# Substitutions in an antibody Fv against a bacterial calcium-binding protein

A phenylalanine on a strand, just past a loop of glycine, threonine and aspartate, was the most distinctive residue in this part of the target, a calcium-binding protein from Hyphomicrobiales. The binder was an antibody Fv, made of heavy and light variable domains. Every structure and binding outcome here came from computation, not experiment.

Target sequence: MAGGAGNDVLNGAGGADTLDGGAGADRLTSGAGNDSFKFNFGEANGDVVTDFTGAGANVGDHLDFYGYGTLATGATIQQVGTTDFYQITPDAAHGGAAAAETIEILNVFNLNTSAGSNDFILH

Starting Fv: VH: QVQLQQSGSEMARPGASVKLPCKASGDTSTLYEVHWVKQRHGHGPEWIGNILPEFGATNYAEKFKNKVTLTVDRSSRTVYMHLSRLTSEDSAVYYCTRNLLDIPMLYWGQGTSLTVSS VL: DILMTQTPLSLPVSLGDQASISCRSSQNLLKSDGNNYLEWYLQRPGQSPKLLIYKGSNRLSGVPDRFSGSGSGTDFTLKISRVEAEDLGIYYCFQVFERRGTFGGGTKLEIK

Predicted starting complex, target first:
């Protein structure tokens, strides 16, 4: 499921879905099931994930980041202070801190942002 | 270096309101979180609340949710703490703080001493 | 709100002593990332609180290695291996587990 350009509202409903808002500040609601929220480099900034479930658990939704680099190459995802905002910083080859993007994961304060997390993959 | 500029002293009468500034300067990103801490003389610090200025998102400790409002003026990089219906119990030093990454209160302002008296 | 209980309230020491300060939270502070969201601050007279330890055991850059934080979940300890005069003051634990932070009541480290 993909939104394209512009500020989109996507609803996945039931089942296991993959949601890609595309460019712009998008609102992504996956619904029931174990869902994937897809983010391409340059397209995540301002996006809101409204119903992420299973943060910190072995089973649940997850975030898939493409084009930022990997944890091994220096890309990161980090909670902004104590908020439900998360900053994705690409590795140096993809611009580093100057190219960082921010998403909100509504009411999620326990996303596992460390290596080995079941909550995200930096591809 | 990040610096947080606060007013040194403020005076107010009971029942009034006051607006305490916290201005960020130095090497600041647009994405940071400001916390406020109250400390009455002879007492420990109390966490009041926070604001994420870029988005205006706020949180308050239960004790302060009906006393305090946090706002931001992005053009001046200034966060304001509004205190309402002042009493002598509001006389305290009020610190603003800024996070670095996931450390919520790394940078501290010098504090504003608020005195509420008739 | 998460309650933070510190003991002792006052800890008299001689310079060079070991000191141990306890902090207990009403709720588990360990997140799924493996970190305990607990901080230790020192407040010297006339100063703002200063961060010493974050995430339970990580010393902030510039903090002497005589300070160490330990514990997990609900029980945390700050140890000072050899107390120096600059270490005197009031120590506070602070939880930052979710959106609302809470300070402990404080432990005053003072000369006996």
């Amino acid at each position: 499921m993909a939104g394209g350009a512009g500020n989109d509202v996507l609803n996945g409903a039931g089942g296991a879905d993959t949601l890609d808002g595309g460019a712009g500040a998008d609102r992504l609601t996956s619904g029931a099931g174990n869902d994937s929220f897809k983010f391409n480099f340059g397209e995540a900034n301002g996006d809101v994930v409204t119903d992420f479930t299973g943060a910190g658990a072995n089973v649940g939704d997850h975030l898939d980041f493409y084009g930022y680099g990997t944890l091994a190459t220096g890309a990161t995802i980090q909670q902004v202070g104590t908020t439900d905002f998360y900053q994705i910083t690409p590795d140096a080859a993809h611009g580093g801190a100057a190219a960082a993007e921010t998403i909100e994961i509504l009411n999620v304060f326990n996303l596992n942002t460390s290596a080995g997390s079941n909550d995200f993959i930096l591809h | 270096q990040v610096q947080l500029q606060q007013s040194g002293s403020e005076m107010a009468r009971p029942g009034a309101s006051v607006k305490l500034p916290c201005k960020a300067s130095g090497d600041t990103s647009t994405l940071y979180e400001v916390h406020w801490v109250k400390q009455r003389h002879g007492h420990g610090p109390e966490w009041i609340g926070n604001i994420l200025p870029e988005f205006g998102a706020t949180n308050y400790a239960e004790k302060f949710k009906n006393k305090v409002t946090l706002t931001v003026d992005r053009s001046s990089r200034t966060v304001y703490m509004h205190l309402s219906r002042l009493t002598s119990e509001d006389s305290a030093v009020y610190y603003c703080t800024r996070n670095l990454l996931d450390i919520p209160m790394l940078y501290w302002g010098q504090g504003t001493s608020l005195t509420v008296s008739s | 709100d998460i309650l933070m209980t510190q003991t002792p309230l006052s800890l008299p020491v001689s310079l060079g002593d070991q000191a141990s300060i306890s902090c207990r939270s009403s709720q588990n502070l360990l997140k799924s990332d493996g970190n305990n969201y607990l901080e230790w601050y020192l407040q010297r007279p006339g100063q703002s609180p200063k961060l010493l330890i974050y995430k339970g055991s990580n010393r902030l850059s510039g903090v002497p290695d005589r300070f160490s934080g330990s514990g997990s979940g609900t029980d945390f300890t700050l140890k000072i291996s050899r107390v120096e005069a600059e270490d005197l003051g009031i120590y506070y634990c602070f939880q930052v587990f979710e959106r609302r932070g809470t300070f402990g009541g404080g432990t005053k480290l003072e000369i006996k």

Binder residues carry the prefix H: or L: and are numbered sequentially along each chain; target residues have no prefix. Each design was made from, and compared with, the baseline, meaning the best design up to that point.

## Design 1

H:Leu101Ile + L:Ser32Asn was predicted to improve binding and became the baseline. The starting Fv had no reliable placement on the target. Now H:Ile101, in CDR-H3, lay against Gln78 and made a main-chain hydrogen bond with Gly81. In CDR-L1, L:Asn32 hydrogen-bonded to the backbones of Ala55 and Asn110 and rested against Gly56, Asn110 and Asn112. An amide can both donate and accept hydrogen bonds, which plausibly suited these polar loops, though neither substitution was tested alone.

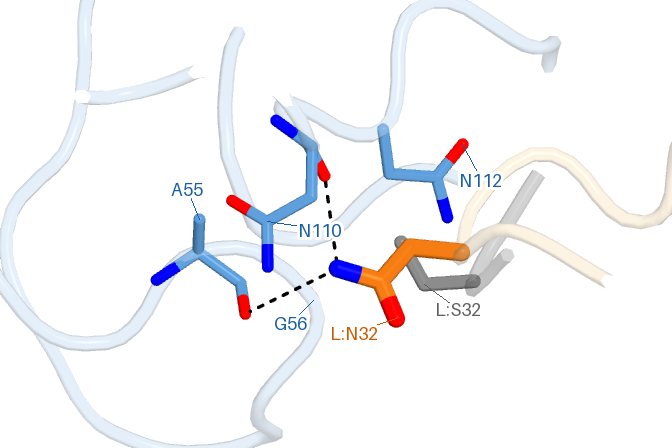
L:Ser32Asn with Ala55, Gly56, Asn110 and Asn112, showing the old side chain in gray, the new one in orange and target residues in blue. Here and below, any dashes link polar atoms that lie close in one sampled model; some don't hold up in repeat predictions, and the text doesn't count them.

## Design 2

With H:Phe55Tyr + H:Ala57Lys + L:Val96Ile, predicted binding was stronger, and all three were carried forward. In CDR-H2, alanine at H:57 had made no lasting contact, whereas the long, positive lysine formed a salt bridge with Glu104. H:Tyr55 still lay against Phe85, and L:Ile96, in CDR-L3, against Thr82. The charge pair was the clearest gain, but its share of the improvement was unknown.

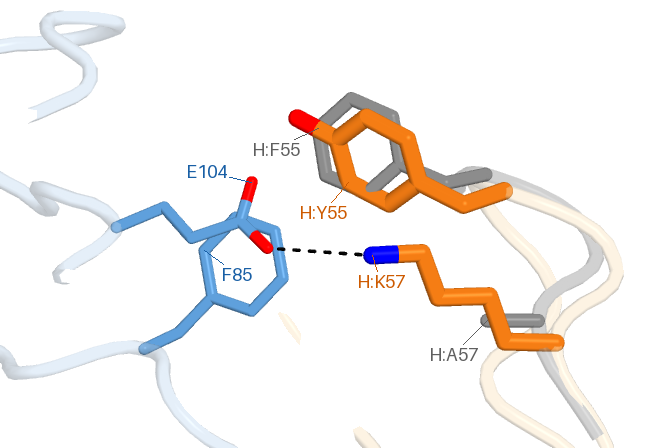
H:Phe55Tyr and H:Ala57Lys with Phe85 and Glu104.

## Design 3

H:Val34Ile + H:Ile101Gly + L:Glu98Asp + L:Arg99Gly made the Fv more likely to bind, by the model, and set a new baseline. H:Gly101 gave up the Gln78 contact and the hydrogen bond to Gly81, while L:Gly99 only brushed Phe109, where arginine had packed. H:Ile34 stayed off the target, and L:Asp98 grazed Phe109.

The gains came elsewhere: H:Glu33 settled against Gly81 and Thr82, and H:Leu52 against Val80, although some other heavy-chain contacts lapsed. Removing bulk may have let the Fv seat differently around this loop.

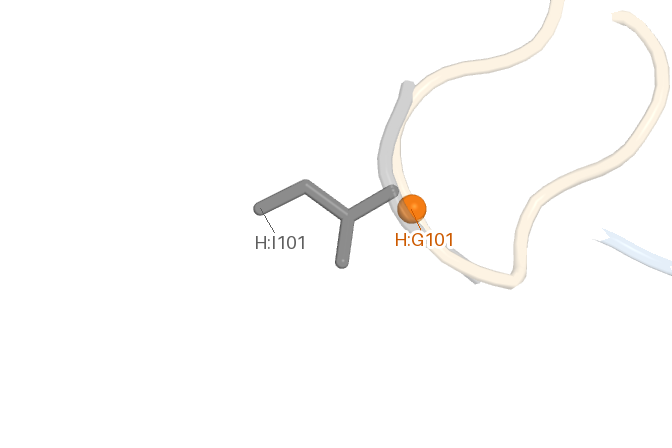
H:Ile101Gly, with the old binder laid onto the new pose and no target residue close enough to draw.

## Design 4

L:Asn32Thr + L:Ile96Tyr + L:Asp98Leu was predicted to impair binding greatly and was dropped. L:Asn32 had hydrogen-bonded to both the side chain and backbone of Asn110; threonine kept only the packing on Gly56 and Asn112. L:Tyr96 added a hydrogen bond to Thr82, and L:Leu98 still just grazed Phe109. The lost Asn110 bonds were a likely cost.

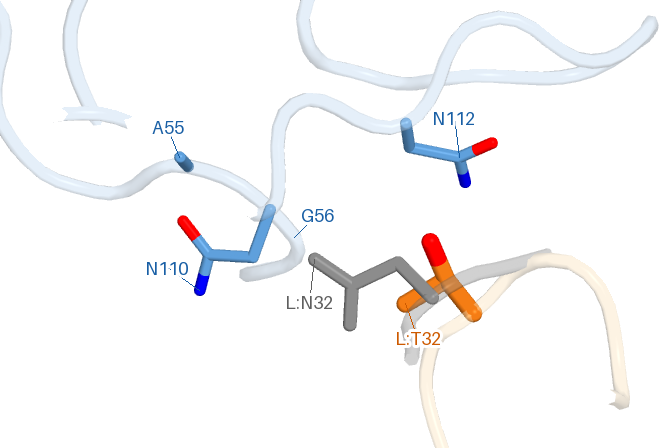
L:Asn32Thr with Ala55, Gly56, Asn110 and Asn112.

## Design 5

After H:Gly101Asn + L:Ile96Glu + L:Phe97Ser, the Fv was far less likely to bind, by the model, and could no longer be placed with confidence. L:Ile96 had packed against Thr82, while H:Gly101 had skimmed Gly81 and L:Phe97 had skimmed Phe109 and Asn110. Putting a charge in place of a packing hydrocarbon may have been costly, but no new contacts were available to check this.

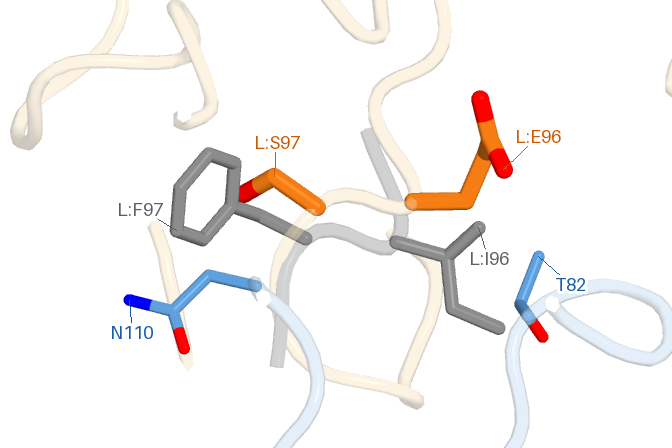
L:Ile96Glu and L:Phe97Ser with Thr82 and Asn110.

## Design 6

L:Asp33Asn + L:Gly56Ala left predicted binding about the same, so the baseline stood. Aspartate at L:33 had grazed Ser114, and asparagine grazed both Ser114 and Asn112. L:56, in CDR-L2, made no lasting contact either way. A negative charge at this rim position appeared dispensable.

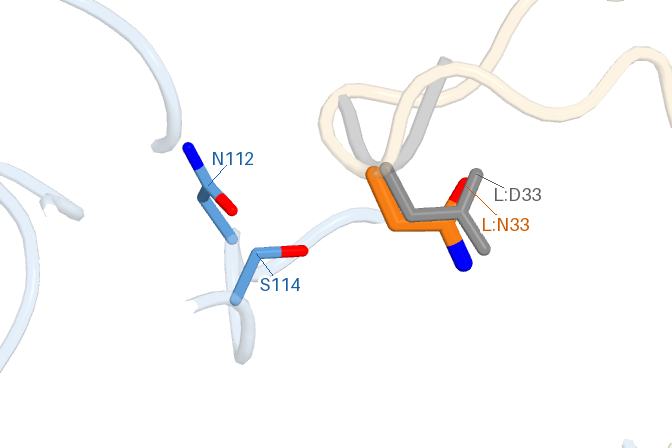
L:Asp33Asn with Asn112 and Ser114.

## Design 7

For H:Tyr55Phe + L:Gly99Glu, predicted binding was much weaker. Phenylalanine at H:55 kept the tyrosine's packing on Phe85 and Thr102, and L:Glu99 pressed against Phe109, which glycine had only brushed. These contacts did not explain the decline. The missing hydroxyl, lost backbone freedom or a carboxylate beside an aromatic ring could each have contributed.

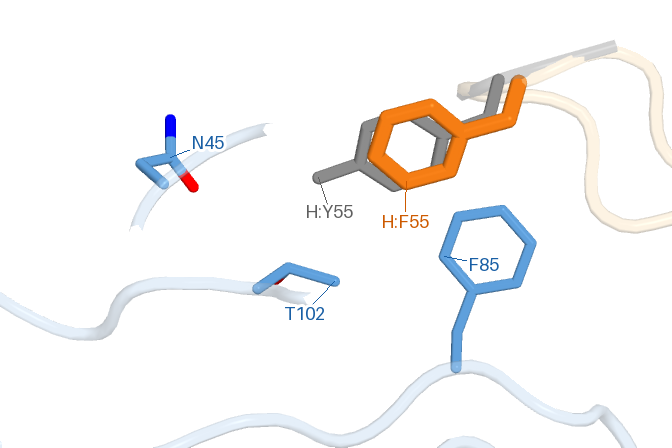
H:Tyr55Phe with Asn45, Phe85 and Thr102.

## Design 8

H:Leu31Met + H:Glu33Gln + L:Asn32Arg + L:Ile96Thr was predicted to impair binding severely. In CDR-H1, H:Met31 kept Val80 and added Thr102. H:Gln33 preserved the hydrogen bonds to Thr82, but its packing moved from Gly81 and Thr82 to Thr83. L:Thr96 still met Thr82. L:Arg32 bonded to the backbone of Gly56 and lost Asn110, again suggesting that asparagine fitted this spot particularly well.

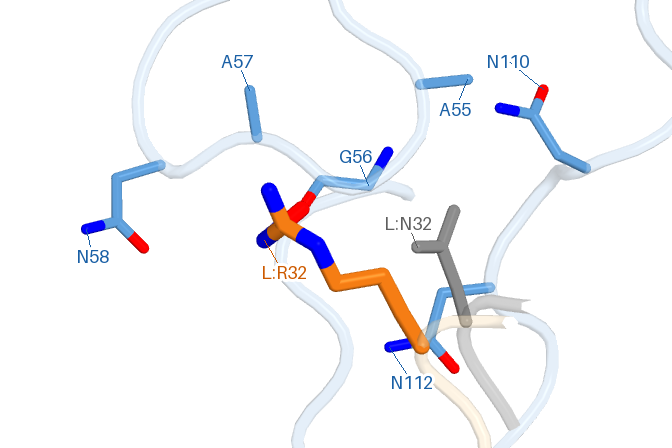
L:Asn32Arg with nearby target residues, including Gly56, Asn110 and Asn112.

## Design 9

The design carrying H:Asn50Tyr + H:Gly101Tyr + L:Asp98Val was less likely to bind, by the model. H:Tyr50 packed on Thr83, where asparagine had only skimmed Thr82; the other two positions remained marginal contacts. Meanwhile H:Leu52 lost Val80, L:Lys31 came away from Asn110, and the backbone of L:Asn32 lost its bond to Asn110. The added rings may have nudged the Fv out of register.

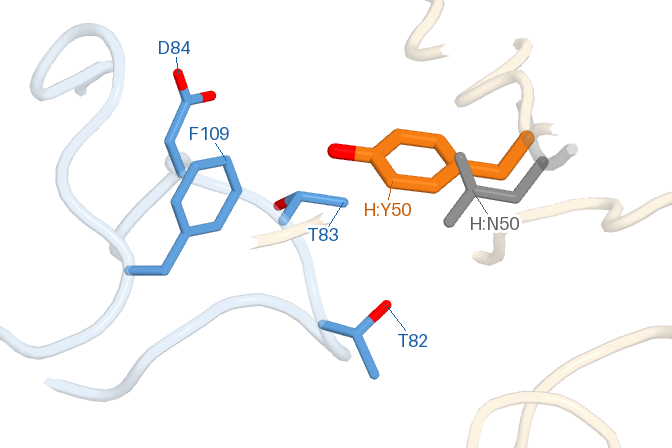
H:Asn50Tyr with Thr82, Thr83, Asp84 and Phe109.

## Design 10

Predicted binding became far weaker with H:Glu33Ser + L:Lys31His. H:Glu33 had hydrogen-bonded to the side chain and backbone of Thr82; serine, probably too short, only brushed Gly81 and Thr83. L:His31 kept the lysine's bond to the Phe109 backbone and its packing on Asn110, but lost the bond to Gln79. L:Asn32 also lost part of its bonding to Asn110. New heavy-chain contacts with Gly81 and Thr102 evidently did not compensate.

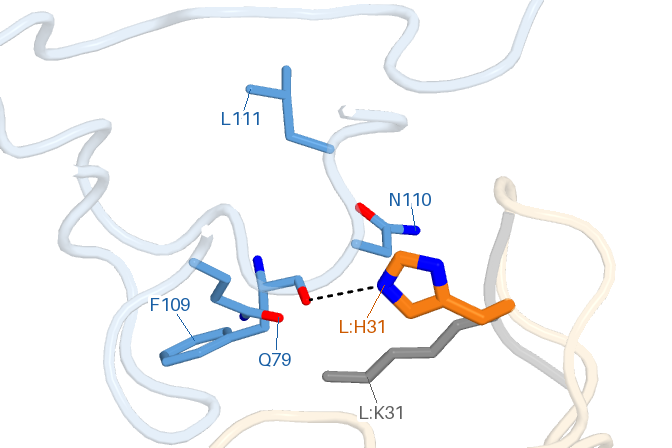
L:Lys31His with Gln79, Phe109, Asn110 and Leu111.

## Design 11

H:Asn99Ser + L:Gly99Pro left the Fv much less likely to bind, by the model. H:Ser99 lost the asparagine's faint contact with Gly81, and L:Pro99 packed on Phe109. H:Asn50 gained a hydrogen bond to Thr82, while L:Asn32 lost its bond to the Asn110 side chain and gained one to Asn112. Proline's rigid ring may have distorted CDR-L3, though the contacts alone did not account for so large a drop.

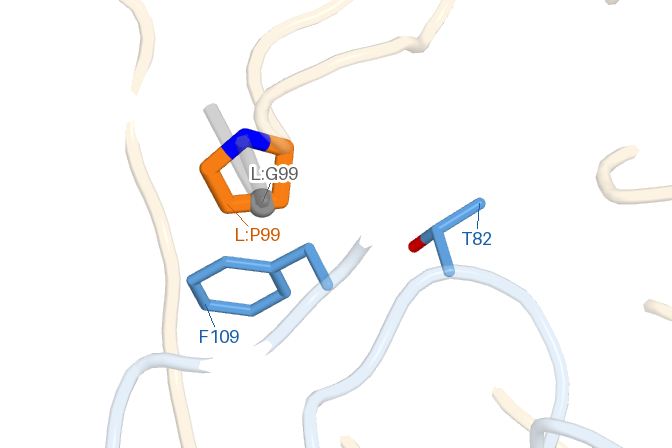
L:Gly99Pro with Thr82 and Phe109.

## Design 12

H:Tyr55Glu + L:Ile96Leu was predicted to impair binding sharply. H:Glu55 still met Phe85 but lost Thr102, while L:Leu96 stayed on Thr82. H:Leu52 also lost Val80, and L:Lys31 its bond to Gln79. Glutamate offered no ring to lay against Phe85 and brought negative charge to a region already holding Asp84 and Glu104, a plausible mismatch.

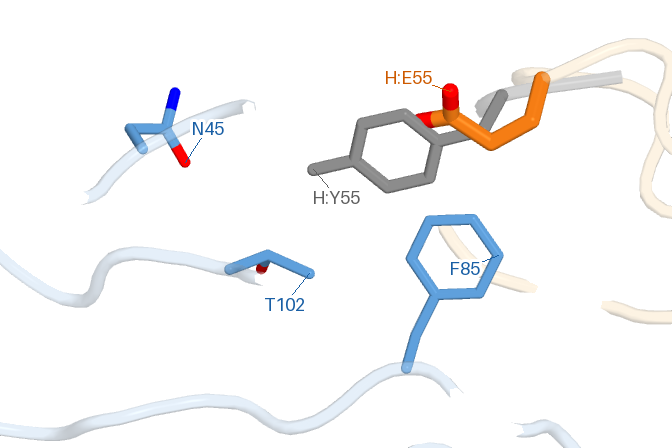
H:Tyr55Glu with Asn45, Phe85 and Thr102.

## Design 13

With H:Leu31Phe + H:Leu52Phe + H:Pro104Val + L:Ile96Val, predicted binding was weaker. H:Phe31 lay against Gln87 instead of Val80. H:Phe52 kept the leucine's contacts with Val80, Thr83 and Phe85, and both valines stayed on Thr82, but H:Glu33 lost Gly81. The larger rings apparently added little here, although the four effects could not be separated.

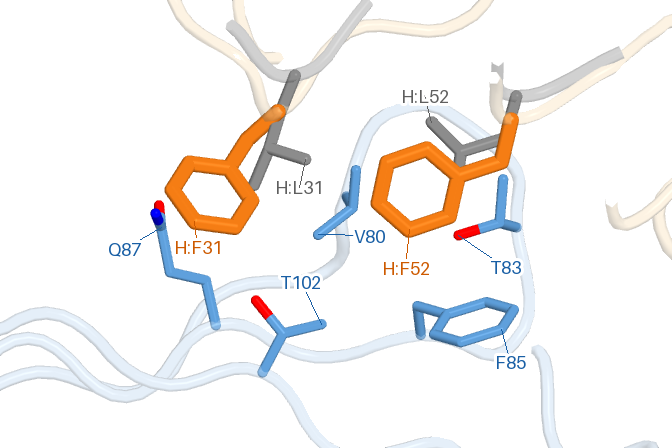
H:Leu52Phe and H:Leu31Phe with Val80, Thr83, Phe85, Gln87 and Thr102.

## Design 14

L:Asp98Phe + L:Gly99Arg made binding less likely, by the model. Both new side chains packed on Phe109, which the old ones had only grazed, and L:Arg99 hydrogen-bonded to Asn107. Across the interface, however, H:Leu52 lost Val80. As with glutamate and proline at L:99, fuller contact with Phe109 came with a poorer prediction, suggesting that this position was better left small.

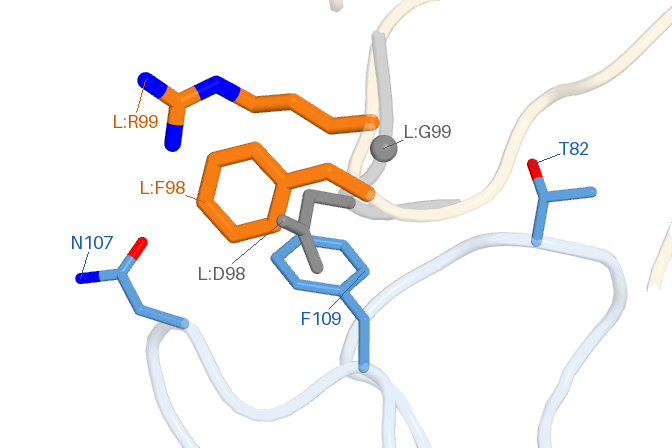
L:Gly99Arg and L:Asp98Phe with Thr82, Asn107 and Phe109.

## Design 15

Predicted binding was essentially unchanged by L:Gly56Ala + L:Leu60Ala, and the pair was not kept. Neither CDR-L2 position made lasting contact with the target before or after, which probably explained the tolerance.

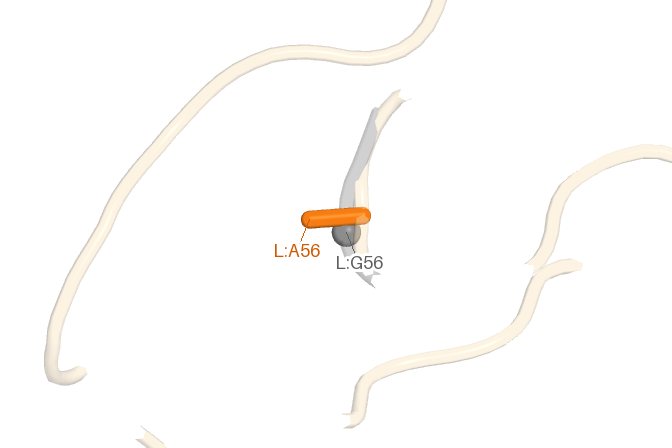
L:Gly56Ala, with no target residue close enough to draw.

## Design 16

H:Leu52His + H:Tyr55Phe + H:Lys57Arg + L:Asn32Asp gave far weaker predicted binding. H:His52 kept Phe85 but lost Val80 and Thr83, and H:Phe55 lost Thr102. The baseline's H:Lys57 formed salt bridges with both Asp84 and Glu104; arginine paired only with Glu104. L:Asp32, whose side chain cannot donate hydrogen bonds, retained only packing on Asn112. Both chains lost contacts, so no single substitution could be blamed.

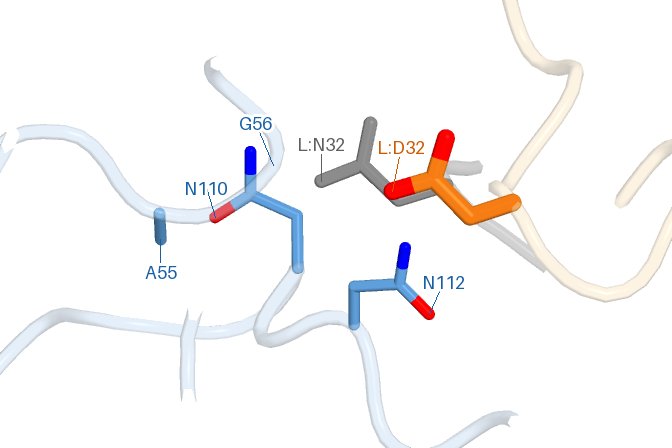
L:Asn32Asp with Ala55, Gly56, Asn110 and Asn112.

## Design 17

H:Lys57Asn + L:Asn32Val + L:Asp98Phe was predicted to impair binding. Neutral H:Asn57 still touched Phe85 but lost the salt bridges. L:Val32 packed on Gly56 and Asn112 without any bond to Asn110, and L:Lys31 also came away from Asn110. L:Phe98 merely grazed Phe109. The missing polar interactions were the likeliest cause.

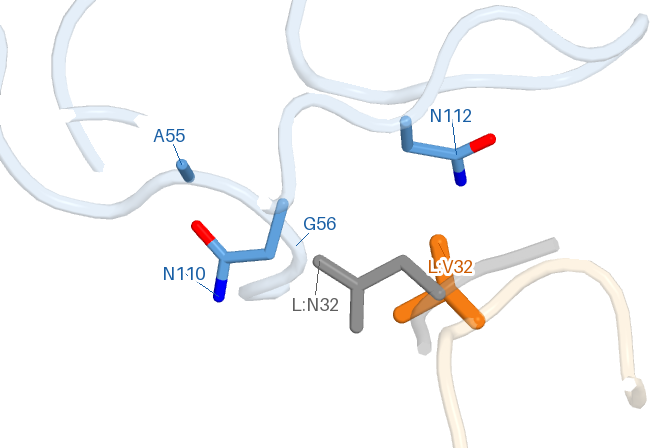
L:Asn32Val with Ala55, Gly56, Asn110 and Asn112.

## What the target wanted

Design 3 was the best overall. Its predicted binding was far stronger than that of the starting Fv, with moderate confidence in the modelled interface.

Final Fv: VH: QVQLQQSGSEMARPGASVKLPCKASGDTSTLYEIHWVKQRHGHGPEWIGNILPEYGKTNYAEKFKNKVTLTVDRSSRTVYMHLSRLTSEDSAVYYCTRNLGDIPMLYWGQGTSLTVSS VL: DILMTQTPLSLPVSLGDQASISCRSSQNLLKNDGNNYLEWYLQRPGQSPKLLIYKGSNRLSGVPDRFSGSGSGTDFTLKISRVEAEDLGIYYCFQIFDGRGTFGGGTKLEIK

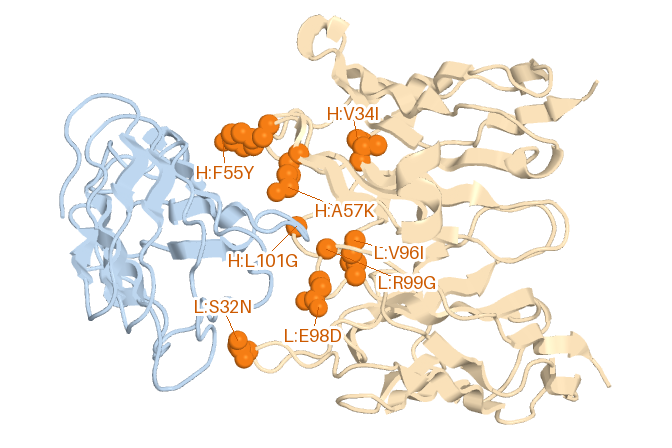
The whole final complex, with the target in pale blue, the binder in pale orange and side chains that differ from the start as orange spheres.

Because substitutions always came in groups, the preferences at individual positions remained inferences. Along the stretch from Val80 to Phe85, the predictions favored moderate hydrophobic side chains: H:Leu31 on Val80, H:Leu52 across Val80, Thr83 and Phe85, and H:Pro104 and L:Ile96 on Thr82. They also favored a long hydrogen-bond acceptor, H:Glu33, reaching Thr82; an aromatic ring, H:Tyr55, on Phe85 and Thr102; and a positive charge, H:Lys57, between Asp84 and Glu104.

On the light-chain side, they favored L:Lys31 linking Gln79 to the Phe109 backbone, and the amide of L:Asn32 bonding to Asn110. Every replacement of that asparagine lost those bonds and belonged to a design with weaker predicted binding.

Glycine was favored at H:101 and L:99, while L:33, L:56 and L:60 tolerated the changes tried. The predictions argued against shortening H:33, placing negative charge at H:55 or L:96, neutralizing H:57, or adding bulk to CDR-L3 simply to cover Phe109.